# Shaping a minibinder against a DUF3221 domain-containing protein

A phenylalanine sits on a strand of the target, a DUF3221 domain-containing protein, flanked in sequence by two acidic residues. Around it, helices and loops offer a mix of oily and charged surfaces to a 90-residue, three-helix minibinder.

Target sequence: MVLCLSLVLLKNYDTEKLDNPTDFFNGGDFEGYAVKTEGNSILITNNISGDNMGVWLSSTEPITIELGQYVRVWYKNNQALGSSPAKAELDRFEMINENNYSNSALTYDKAIQKALKEIENNDQFQAPVIKSIIYDDVTNTWSIEVGRMQNDYSITINVDDQN

Starting binder: MSELDREFNDDEYAQYQKASIALSRMGDELTAQGVDVETAERILEKAAEKLVDLAYEERGVKISKAALKIVYKRVIRKIIEQKEKEAANQ

Predicted complex (target, then binder):
């Protein structure tokens, strides 16, 4: 009966969320970790669906998104070019939930910044994808799994929890 | 199905990315609550039917309703295939 109870709860969840389309469609055009900059452009990637997805966002204004930050973004004219990564013009963004692990000295975005710095000159990771972030409070280390847009290859980068 | 395997144009791909995020989160919540993969697929399919109808109440959807249905079906297939793969590996 646990499954039946779960279905009832999920039906209520589905009904509430699906009957309020502004909540569902106010989730932006894309979201993910900022992983790379080139000129006035920034690359946002995710692995939410199990596929590595990404978008290069360009802007005529300076982009204030910092590497490692998890952001929700909206495209100008709700348009993107469907390359891999996609390409779009940034209209606006919002930071979603600074995810502070309990007792860590670094915030998650700073830990990711350090991991990205370790691979910044590695041609195998031209379009990095953050696949997992784990903080170990016994060893005070971050384990950050970094993949790439092209395929499912990934490595784990260990980052000491020090400012 | 060959329709689910065709290349998307730019407007379809934009909808595919957006749908991938939203439906994957719903699928992850179902998994976290212990819903099996087959049941989760049926729930996602029902959600997608509602989402197609709701999407056309908003401005900015640039593809046909038929194309958006294909986008959502393809997203769900991808989500379910990944969850089946994860279950087989663990």
């Amino acid at each position: 009966m646990v499954l039946c109870l779960s279905l009832v709860l999920l039906k209520n969840y589905d009904t509430e969320k699906l009957d309020n389309p502004t909540d569902f469609f106010n989730g932006g055009d894309f979201e993910g970790y900022a992983v790379k900059t080139e000129g006035n452009s920034i690359l946002i990637t995710n692995n939410i669906s199990g596929d590595n997805m990404g978008v290069w966002l360009s802007s005529t204004e300076p982009i204030t998104i910092e590497l490692g930050q998890y952001v929700r973004v909206w495209y100008k004219n709700n348009q993107a070019l469907g390359s891999s990564p996609a390409k779009a013009e940034l209209d606006r963004f919002e930071m979603i939930n600074e995810n502070n692990y309990s007792n860590s000295a670094l915030t998650y975005d700073k830990a990711i910044q350090k991991a990205l710095k370790e691979i910044e000159n590695n041609d195998q990771f031209q379009a990095p994808v953050i696949k997992s972030i784990i903080y170990d409070d016994v060893t005070n280390t971050w384990s950050i799994e970094v993949g790439r847009m092209q395929n499912d290859y990934s490595i784990t980068i260990n980052v000491d929890d020090q400012n | 199905m060959s329709e689910l395997d065709r290349e998307f144009n730019d407007d379809e791909y934009a909808q595919y990315q957006k749908a991938s995020i939203a439906l994957s989160r719903m699928g992850d919540e179902l998994t976290a609550q212990g819903v099996d993969v087959e049941t989760a697929e049926r729930i996602l399919e029902k959600a997608a039917e509602k989402l197609v109808d709701l999407a056309y109440e908003e401005r900015g959807v640039k593809i046909s309703k038929a194309a958006l249905k294909i986008v959502y079906k393809r997203v769900i297939r991808k989500i379910i295939e990944q969850k089946e793969k994860e279950a087989a590996n663990q």

All structures and binding outcomes here are computed predictions, with no experimental measurements behind them. Each variant adds mutations to the best design so far and is compared with it.

## Helix 1 and the target's strands and loops

The first variant changes binder Ser24 to Ala and Lys85 to Asn. Ser24 rests against target Ile48 and Ser49, while Lys85, in helix 3, has no lasting contact. The prediction places this pair above the starting design, and both mutations carry forward. Ala24 keeps the same neighbours, Asn85 stays free, and binder Leu30 reaches target Tyr13. A methyl group may suit the isoleucine better than a hydroxyl does, though neither mutation is tested alone.

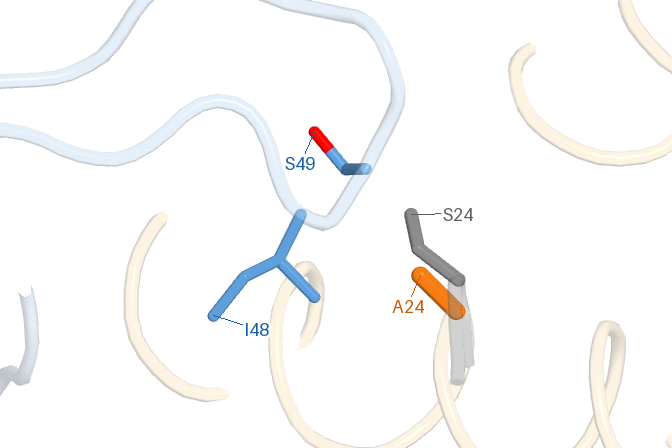
Binder Ser24 to Ala beside target Ile48 and Ser49, with the old side chain gray, the new one orange and target residues blue. Dashes in these pictures mark polar contacts in a single prediction; a bond that most other predictions lack is treated as absent in the text.

Next come Ile21 to Asp and Arg59 to Ala. Binder Ile21 nestles among target Phe30, Glu31 and Ile48, and Arg59, in a loop, grazes target Asn78. This form is predicted to grip far less tightly. No reliable pose emerges, but burying a carboxylate among oily side chains and beside a glutamate is probably costly.

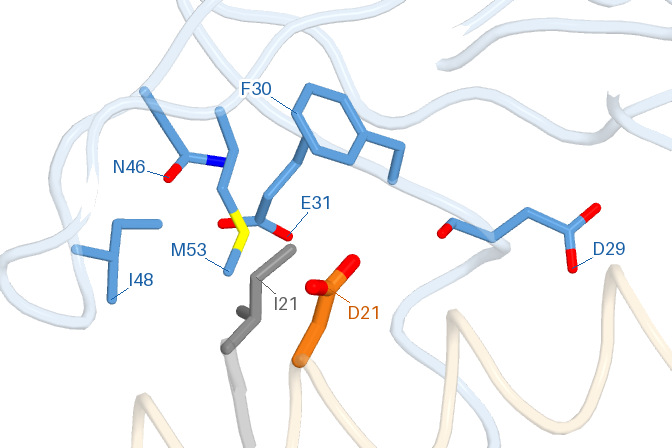
Ile21 to Asp, overlaid on the earlier pose, near target Phe30, Glu31 and Ile48.

Ser20 to Glu and Glu29 to Asp alter a contact with target Met53 and a salt bridge to target Lys17, respectively. Predicted affinity falls sharply. The binder cannot be placed with confidence; possibly Glu20 repels target Asp51, or the shorter Asp29 struggles to reach the lysine.

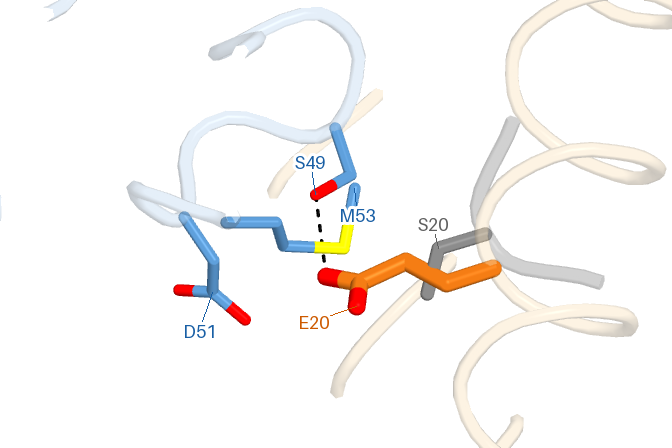
Ser20 to Glu near target Ser49, Asp51 and Met53.

## Helix 2 and the target's helical patch

Ala24 to Ser, beside target Ile48 and Ser49, is paired with Leu54 to Glu, which replaces a helix 2 residue lying on target Pro21 and Phe25. The pair is expected to bind much worse than the best design so far. The binder shifts, Glu54 only skims target Asn20, Pro21 and Thr22, Ser24 loses target Ser49, and binder Ile21 leaves target Ile48. Disturbed packing along helix 1 may be the cost.

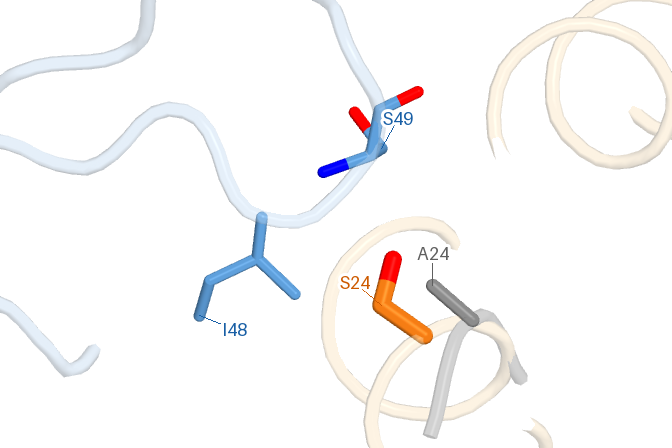
Ala24 to Ser beside target Ile48 and Ser49.

Also in helix 2, Thr39 to Ile and Lys50 to His replace residues that respectively brush target Leu10 and lean on target Leu18. Modelling places this variant far below the best design so far. It yields no dependable pose, so contacts cannot explain the result.

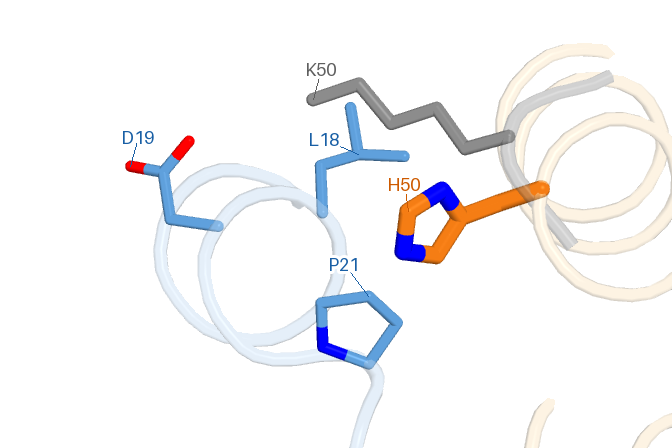
Lys50 to His, overlaid on the earlier pose, near target Leu18, Asp19 and Pro21.

## Around the target's phenylalanines

Gln17 to Leu and Ile21 to Val both face target Phe30. The glutamine also touches target Met53, and the isoleucine target Glu31 and Ile48. This form is predicted to grip less tightly. Both new residues keep those partners, but despite new salt bridges elsewhere, binder Arg25 loses target Ile48 and binder Leu51 loses target Phe24. Valine may underfill its niche, or leucine may fit less well than glutamine.

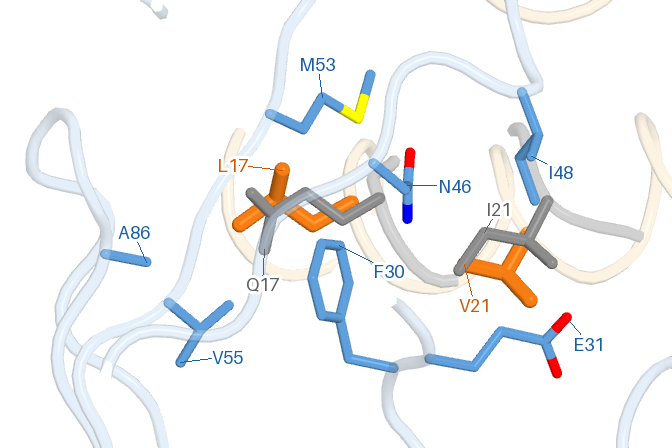
Gln17 to Leu and Ile21 to Val among target Phe30, Glu31, Ile48 and Met53.

Gln17 to Ile revisits target Phe30 and Met53, alongside Lys62 to Asn in a binder loop, where the lysine touches target Asn78 and hydrogen-bonds to the backbone of target Asn77. Computed affinity drops steeply. With no trustworthy pose, a poorly fitting branched side chain and a lost hydrogen bond are only guesses.

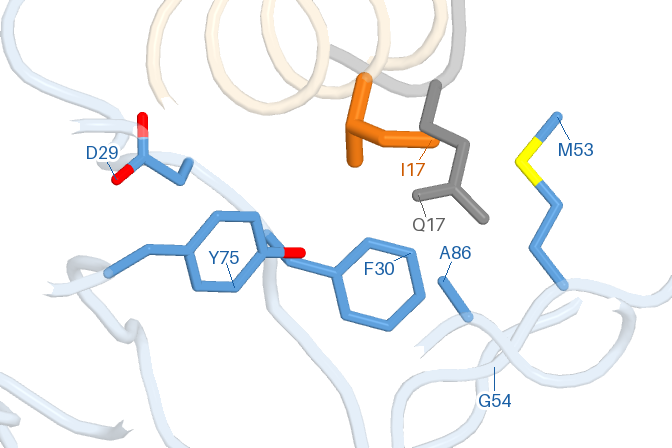
Gln17 to Ile, overlaid on the earlier pose, near target Phe30 and Met53.

Lys46 to Ile and Leu51 to Phe both lie in helix 2, where the lysine has no regular partner and the leucine meets target Phe24. Predicted binding is about on par with the best design so far, and neither mutation is kept. Ile46 reaches target Ser6 and Phe51 spans target Pro21 and Phe24. However, binder Leu30 and Lys50 lose their packing, so gains and losses may cancel.

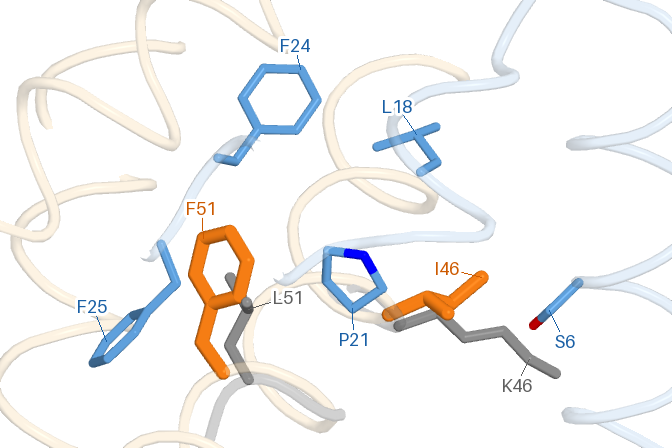
Leu51 to Phe and Lys46 to Ile with target Ser6, Pro21 and Phe24.

Ile21 to Phe enlarges the residue among target Phe30, Glu31 and Ile48, while Glu29 to Tyr replaces the salt-bridge partner of target Lys17. The calculation puts the pair far below the best design so far. Phe21 adds target Asn46 and Tyr29 lies against target Lys17, Leu18 and Phe24, but the binder moves and sheds contacts elsewhere. A ring at position 21 may be too bulky for the original seating.

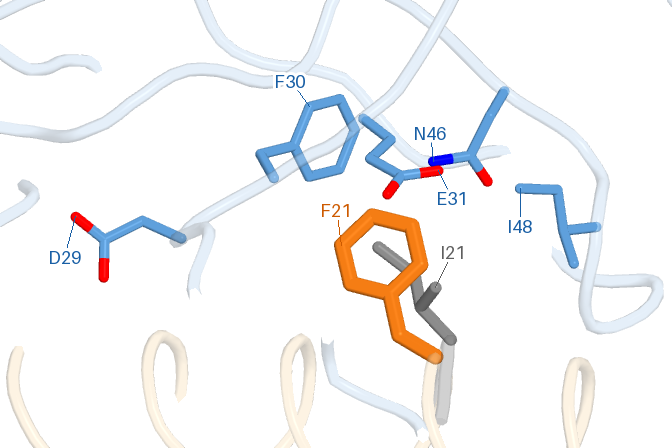
Ile21 to Phe among target Phe30, Glu31, Asn46 and Ile48.

## Charged positions along helix 1

Lys18 to His and Arg25 to His replace two basic binder residues. The lysine skirts target Gly28 and Asp29. The arginine forms a salt bridge with target Glu31, hydrogen-bonds to target Tyr70 and touches target Ile48, close to the target's positive Arg72. The modelled grip is far weaker. In a shifted pose, His18 meets target Phe25, while His25 touches target Phe24 and hydrogen-bonds to Glu31. Short and mostly neutral, histidine probably cannot reproduce arginine's network.

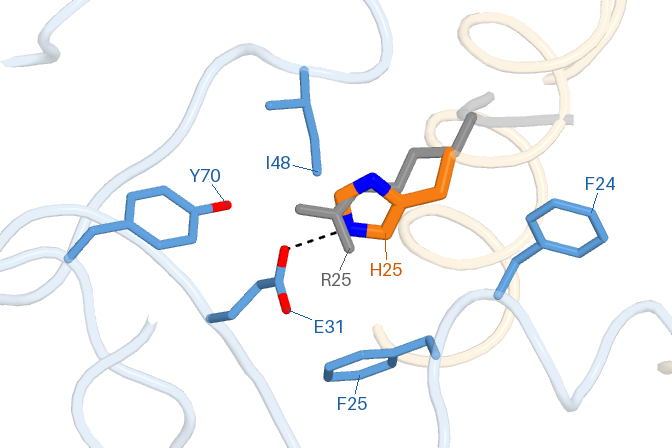
Arg25 to His with target Phe24, Glu31, Ile48 and Tyr70.

Asp10 to Glu comes with Lys18 to Leu. Binder Asp10 touches target Leu81 and hydrogen-bonds to the backbone of target Gly82; Lys18 lightly meets target Gly28 and Asp29. Predicted affinity falls a long way. Leu18 settles against target Phe25 and Asp29, but Glu10 loses the hydrogen bond, the pose changes and binder Ser20 leaves target Met53. That backbone bond may depend on aspartate's shorter reach.

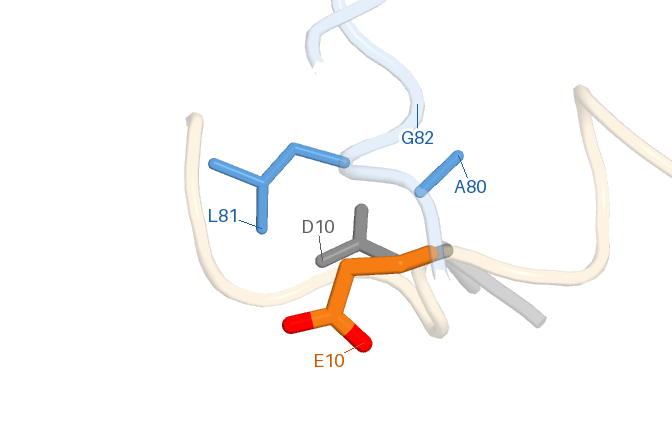
Asp10 to Glu beside target Ala80, Leu81 and Gly82.

Glu29 to Tyr and Leu54 to Glu now appear together, replacing the salt bridge to target Lys17 and the leucine on target Pro21 and Phe25. The combination is expected to bind better than the best design so far, and both mutations carry forward.

The binder shifts, and Tyr29 lies against target Tyr13 and Phe24 while hydrogen-bonding to the backbone of target Asp14. Glu54 hardly reaches target Pro21. Some older contacts go, but binder Ile21 gains target Phe25, and binder Met26 and Ile43 gain target Leu18. Each mutation earlier belonged to a losing pair, which suggests that its effect depends on its partner, or that the partner did the harm.

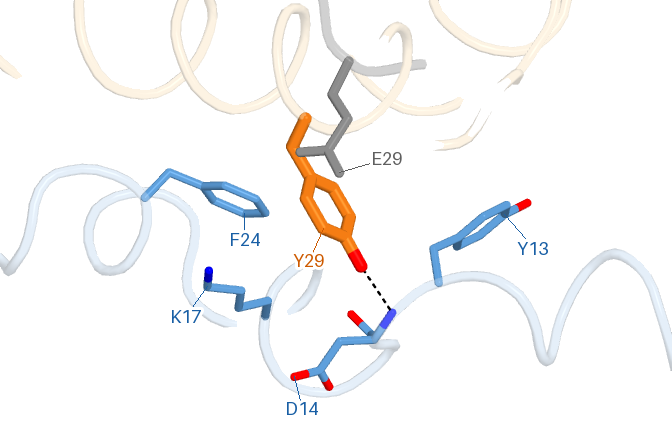
Glu29 to Tyr with target Tyr13, Asp14, Lys17 and Phe24.

## The centre of the interface and its flanks

Gln17 to Met changes the residue on target Phe30 and Met53, and Lys50 to Arg changes one that now forms a salt bridge with target Asp19. The prediction places this variant below the best design so far. Met17 keeps both neighbours, while Arg50 touches target Asp19 and Pro21 without the bridge. Losing that pairing, or glutamine's polar tip, may be responsible.

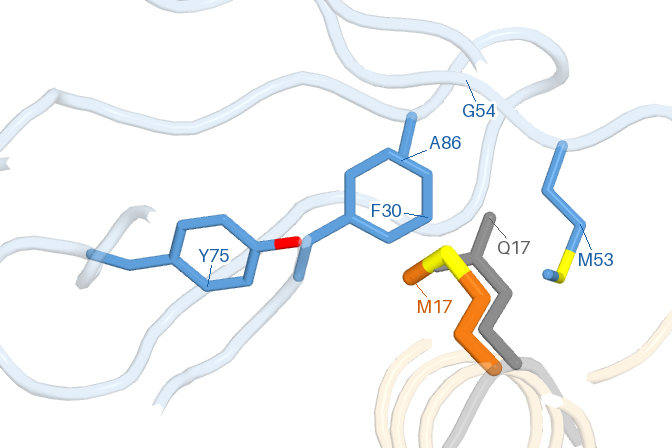
Gln17 to Met near target Phe30 and Met53.

Ile21 to Asn and Ala24 to Ser put polar groups where the isoleucine meets target Phe25, Phe30, Glu31 and Ile48, and the alanine meets target Ile48 and Ser49. This form is computed to hold far less tightly. Asn21 hydrogen-bonds to target Asn46 but loses Phe30 and Glu31, and Ser24 loses Ser49. The new bond apparently cannot repay the lost packing.

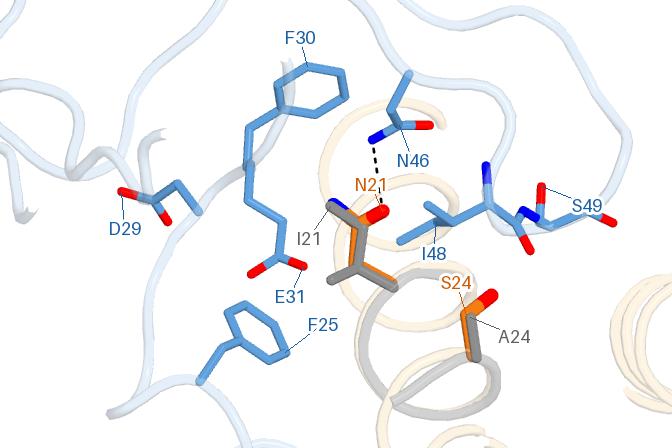
Ile21 to Asn and Ala24 to Ser among target Phe30, Asn46, Ile48 and Ser49.

Val35 to Ala trims a binder loop residue on target Tyr13, and Leu51 to Ser trims one now on target Pro21. Modelled affinity falls. Ala35 keeps its partner, but Ser51 scarcely reaches the proline and binder Asp10 loses its backbone hydrogen bond. Reduced hydrophobic cover may outweigh a new salt bridge from binder Arg74 to target Asp51.

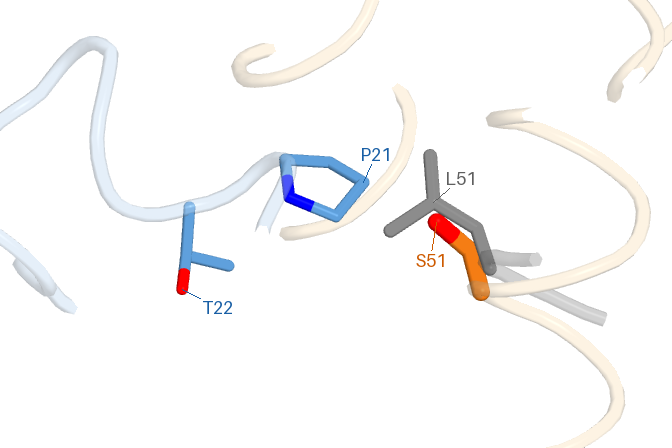
Leu51 to Ser beside target Pro21 and Thr22.

## Polar and aromatic side chains of helix 1

Ser20 to Tyr, at target Met53, accompanies Arg25 to Lys. The arginine now touches target Phe24, forms salt bridges with target Glu31 and Glu98, and hydrogen-bonds to target Tyr70. Predicted binding is far inferior to that of the best design so far. Tyr20 hydrogen-bonds to target Asp51, Lys25 keeps only Glu31 of those partners, and binder Ala24 loses its packing. Charge alone probably cannot replace arginine's broad, hydrogen-bonding head, although tyrosine's bulk may also interfere.

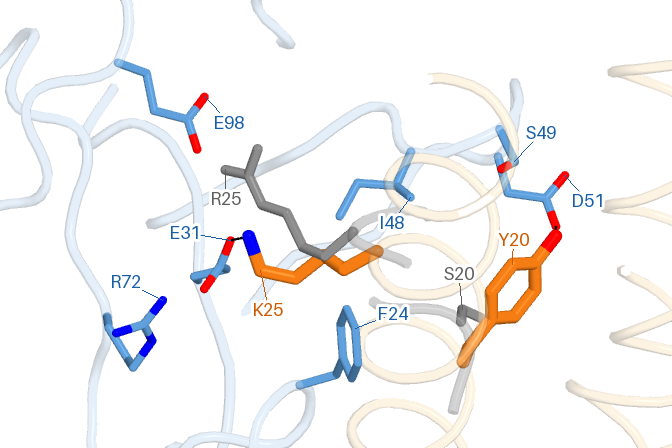
Arg25 to Lys and Ser20 to Tyr with target Phe24, Glu31, Asp51 and Glu98.

Gln17 to Glu adds a charge at target Phe30 and Met53, while Ile43 to Leu reshapes a helix 2 contact with target Tyr13 and Leu18. Modelling ranks the pair far below the best design so far. No convincing pose results, though an acid is plausibly unwelcome on this oily patch near target Asp29.

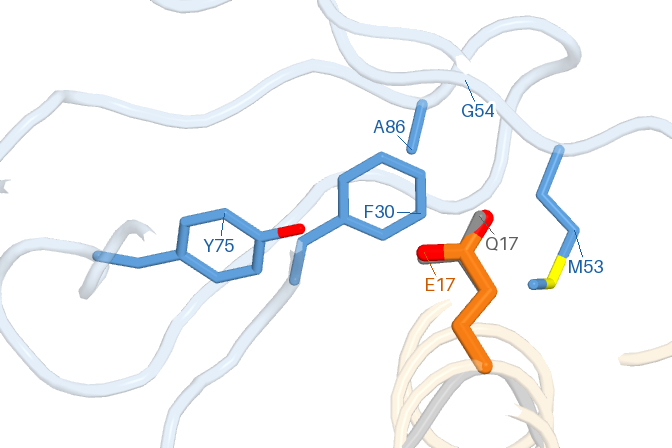
Gln17 to Glu, overlaid on the earlier pose, near target Phe30 and Met53.

Asp10 to Glu, at target Leu81 and Gly82, returns with Tyr29 to Leu, at target Tyr13, Asp14 and Phe24. The predicted grip is much looser. Glu10 touches both its neighbours but again lacks the backbone bond, and Leu29 meets only target Lys17. Losing backbone hydrogen bonds at both ends of the helix, along with aromatic packing, is a likely reason.

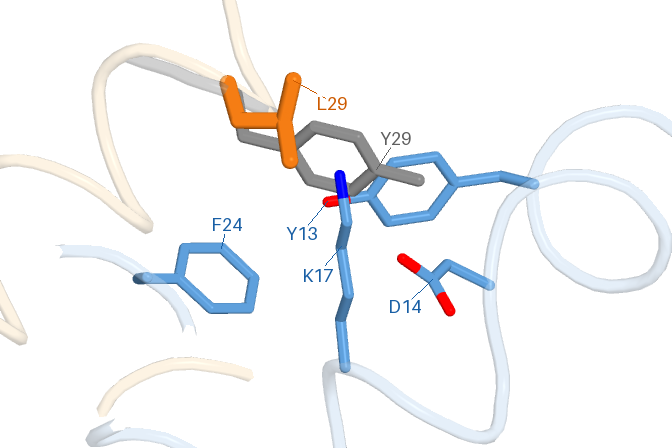
Tyr29 to Leu with target Tyr13, Asp14, Lys17 and Phe24.

## The whole interface

The best design overall carries Ser24 to Ala, Glu29 to Tyr, Leu54 to Glu and Lys85 to Asn. It is predicted to bind far better than the start, with a confidently modelled interface.

Final binder: MSELDREFNDDEYAQYQKASIALARMGDYLTAQGVDVETAERILEKAAEKLVDEAYEERGVKISKAALKIVYKRVIRKIIEQKENEAANQ

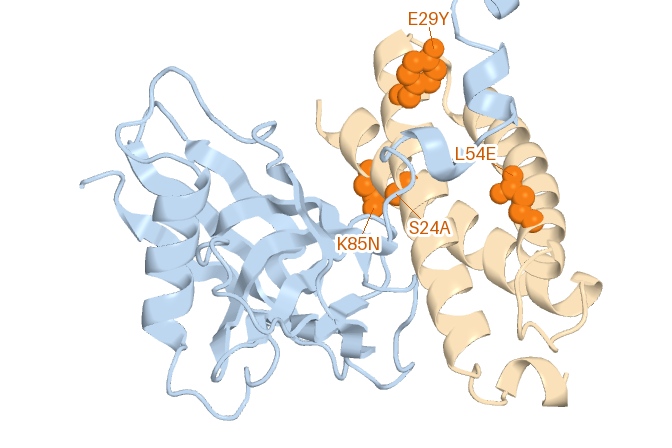
The final complex, with the target pale blue, the binder pale orange and side chains that differ from the start as orange spheres.

Because the mutations come in pairs, preferences at single positions remain inferences. The predictions favor an interface carried by binder helix 1, with a medium-sized hydrophobic Ile21 against target Phe30 and Ile48, flanked by neutral Gln17 and small Ser20 and Ala24. They favor Arg25 for target Glu31, Glu98 and Tyr70, a short Asp10 for the backbone of target Gly82, and Tyr29, in company with Glu54, for target Tyr13, Asp14 and Phe24. In support, binder Met26, Ile43 and Leu51 cover the patch around target Leu18 and Pro21, while binder Lys50 and Lys78 pair with target Asp19 and Asp51.

The predictions disfavor polar, smaller or aromatic replacements for binder Ile21, acidic or purely hydrophobic replacements for Gln17, large side chains at position 20, a longer acid at position 10, and histidine or lysine in place of Arg25.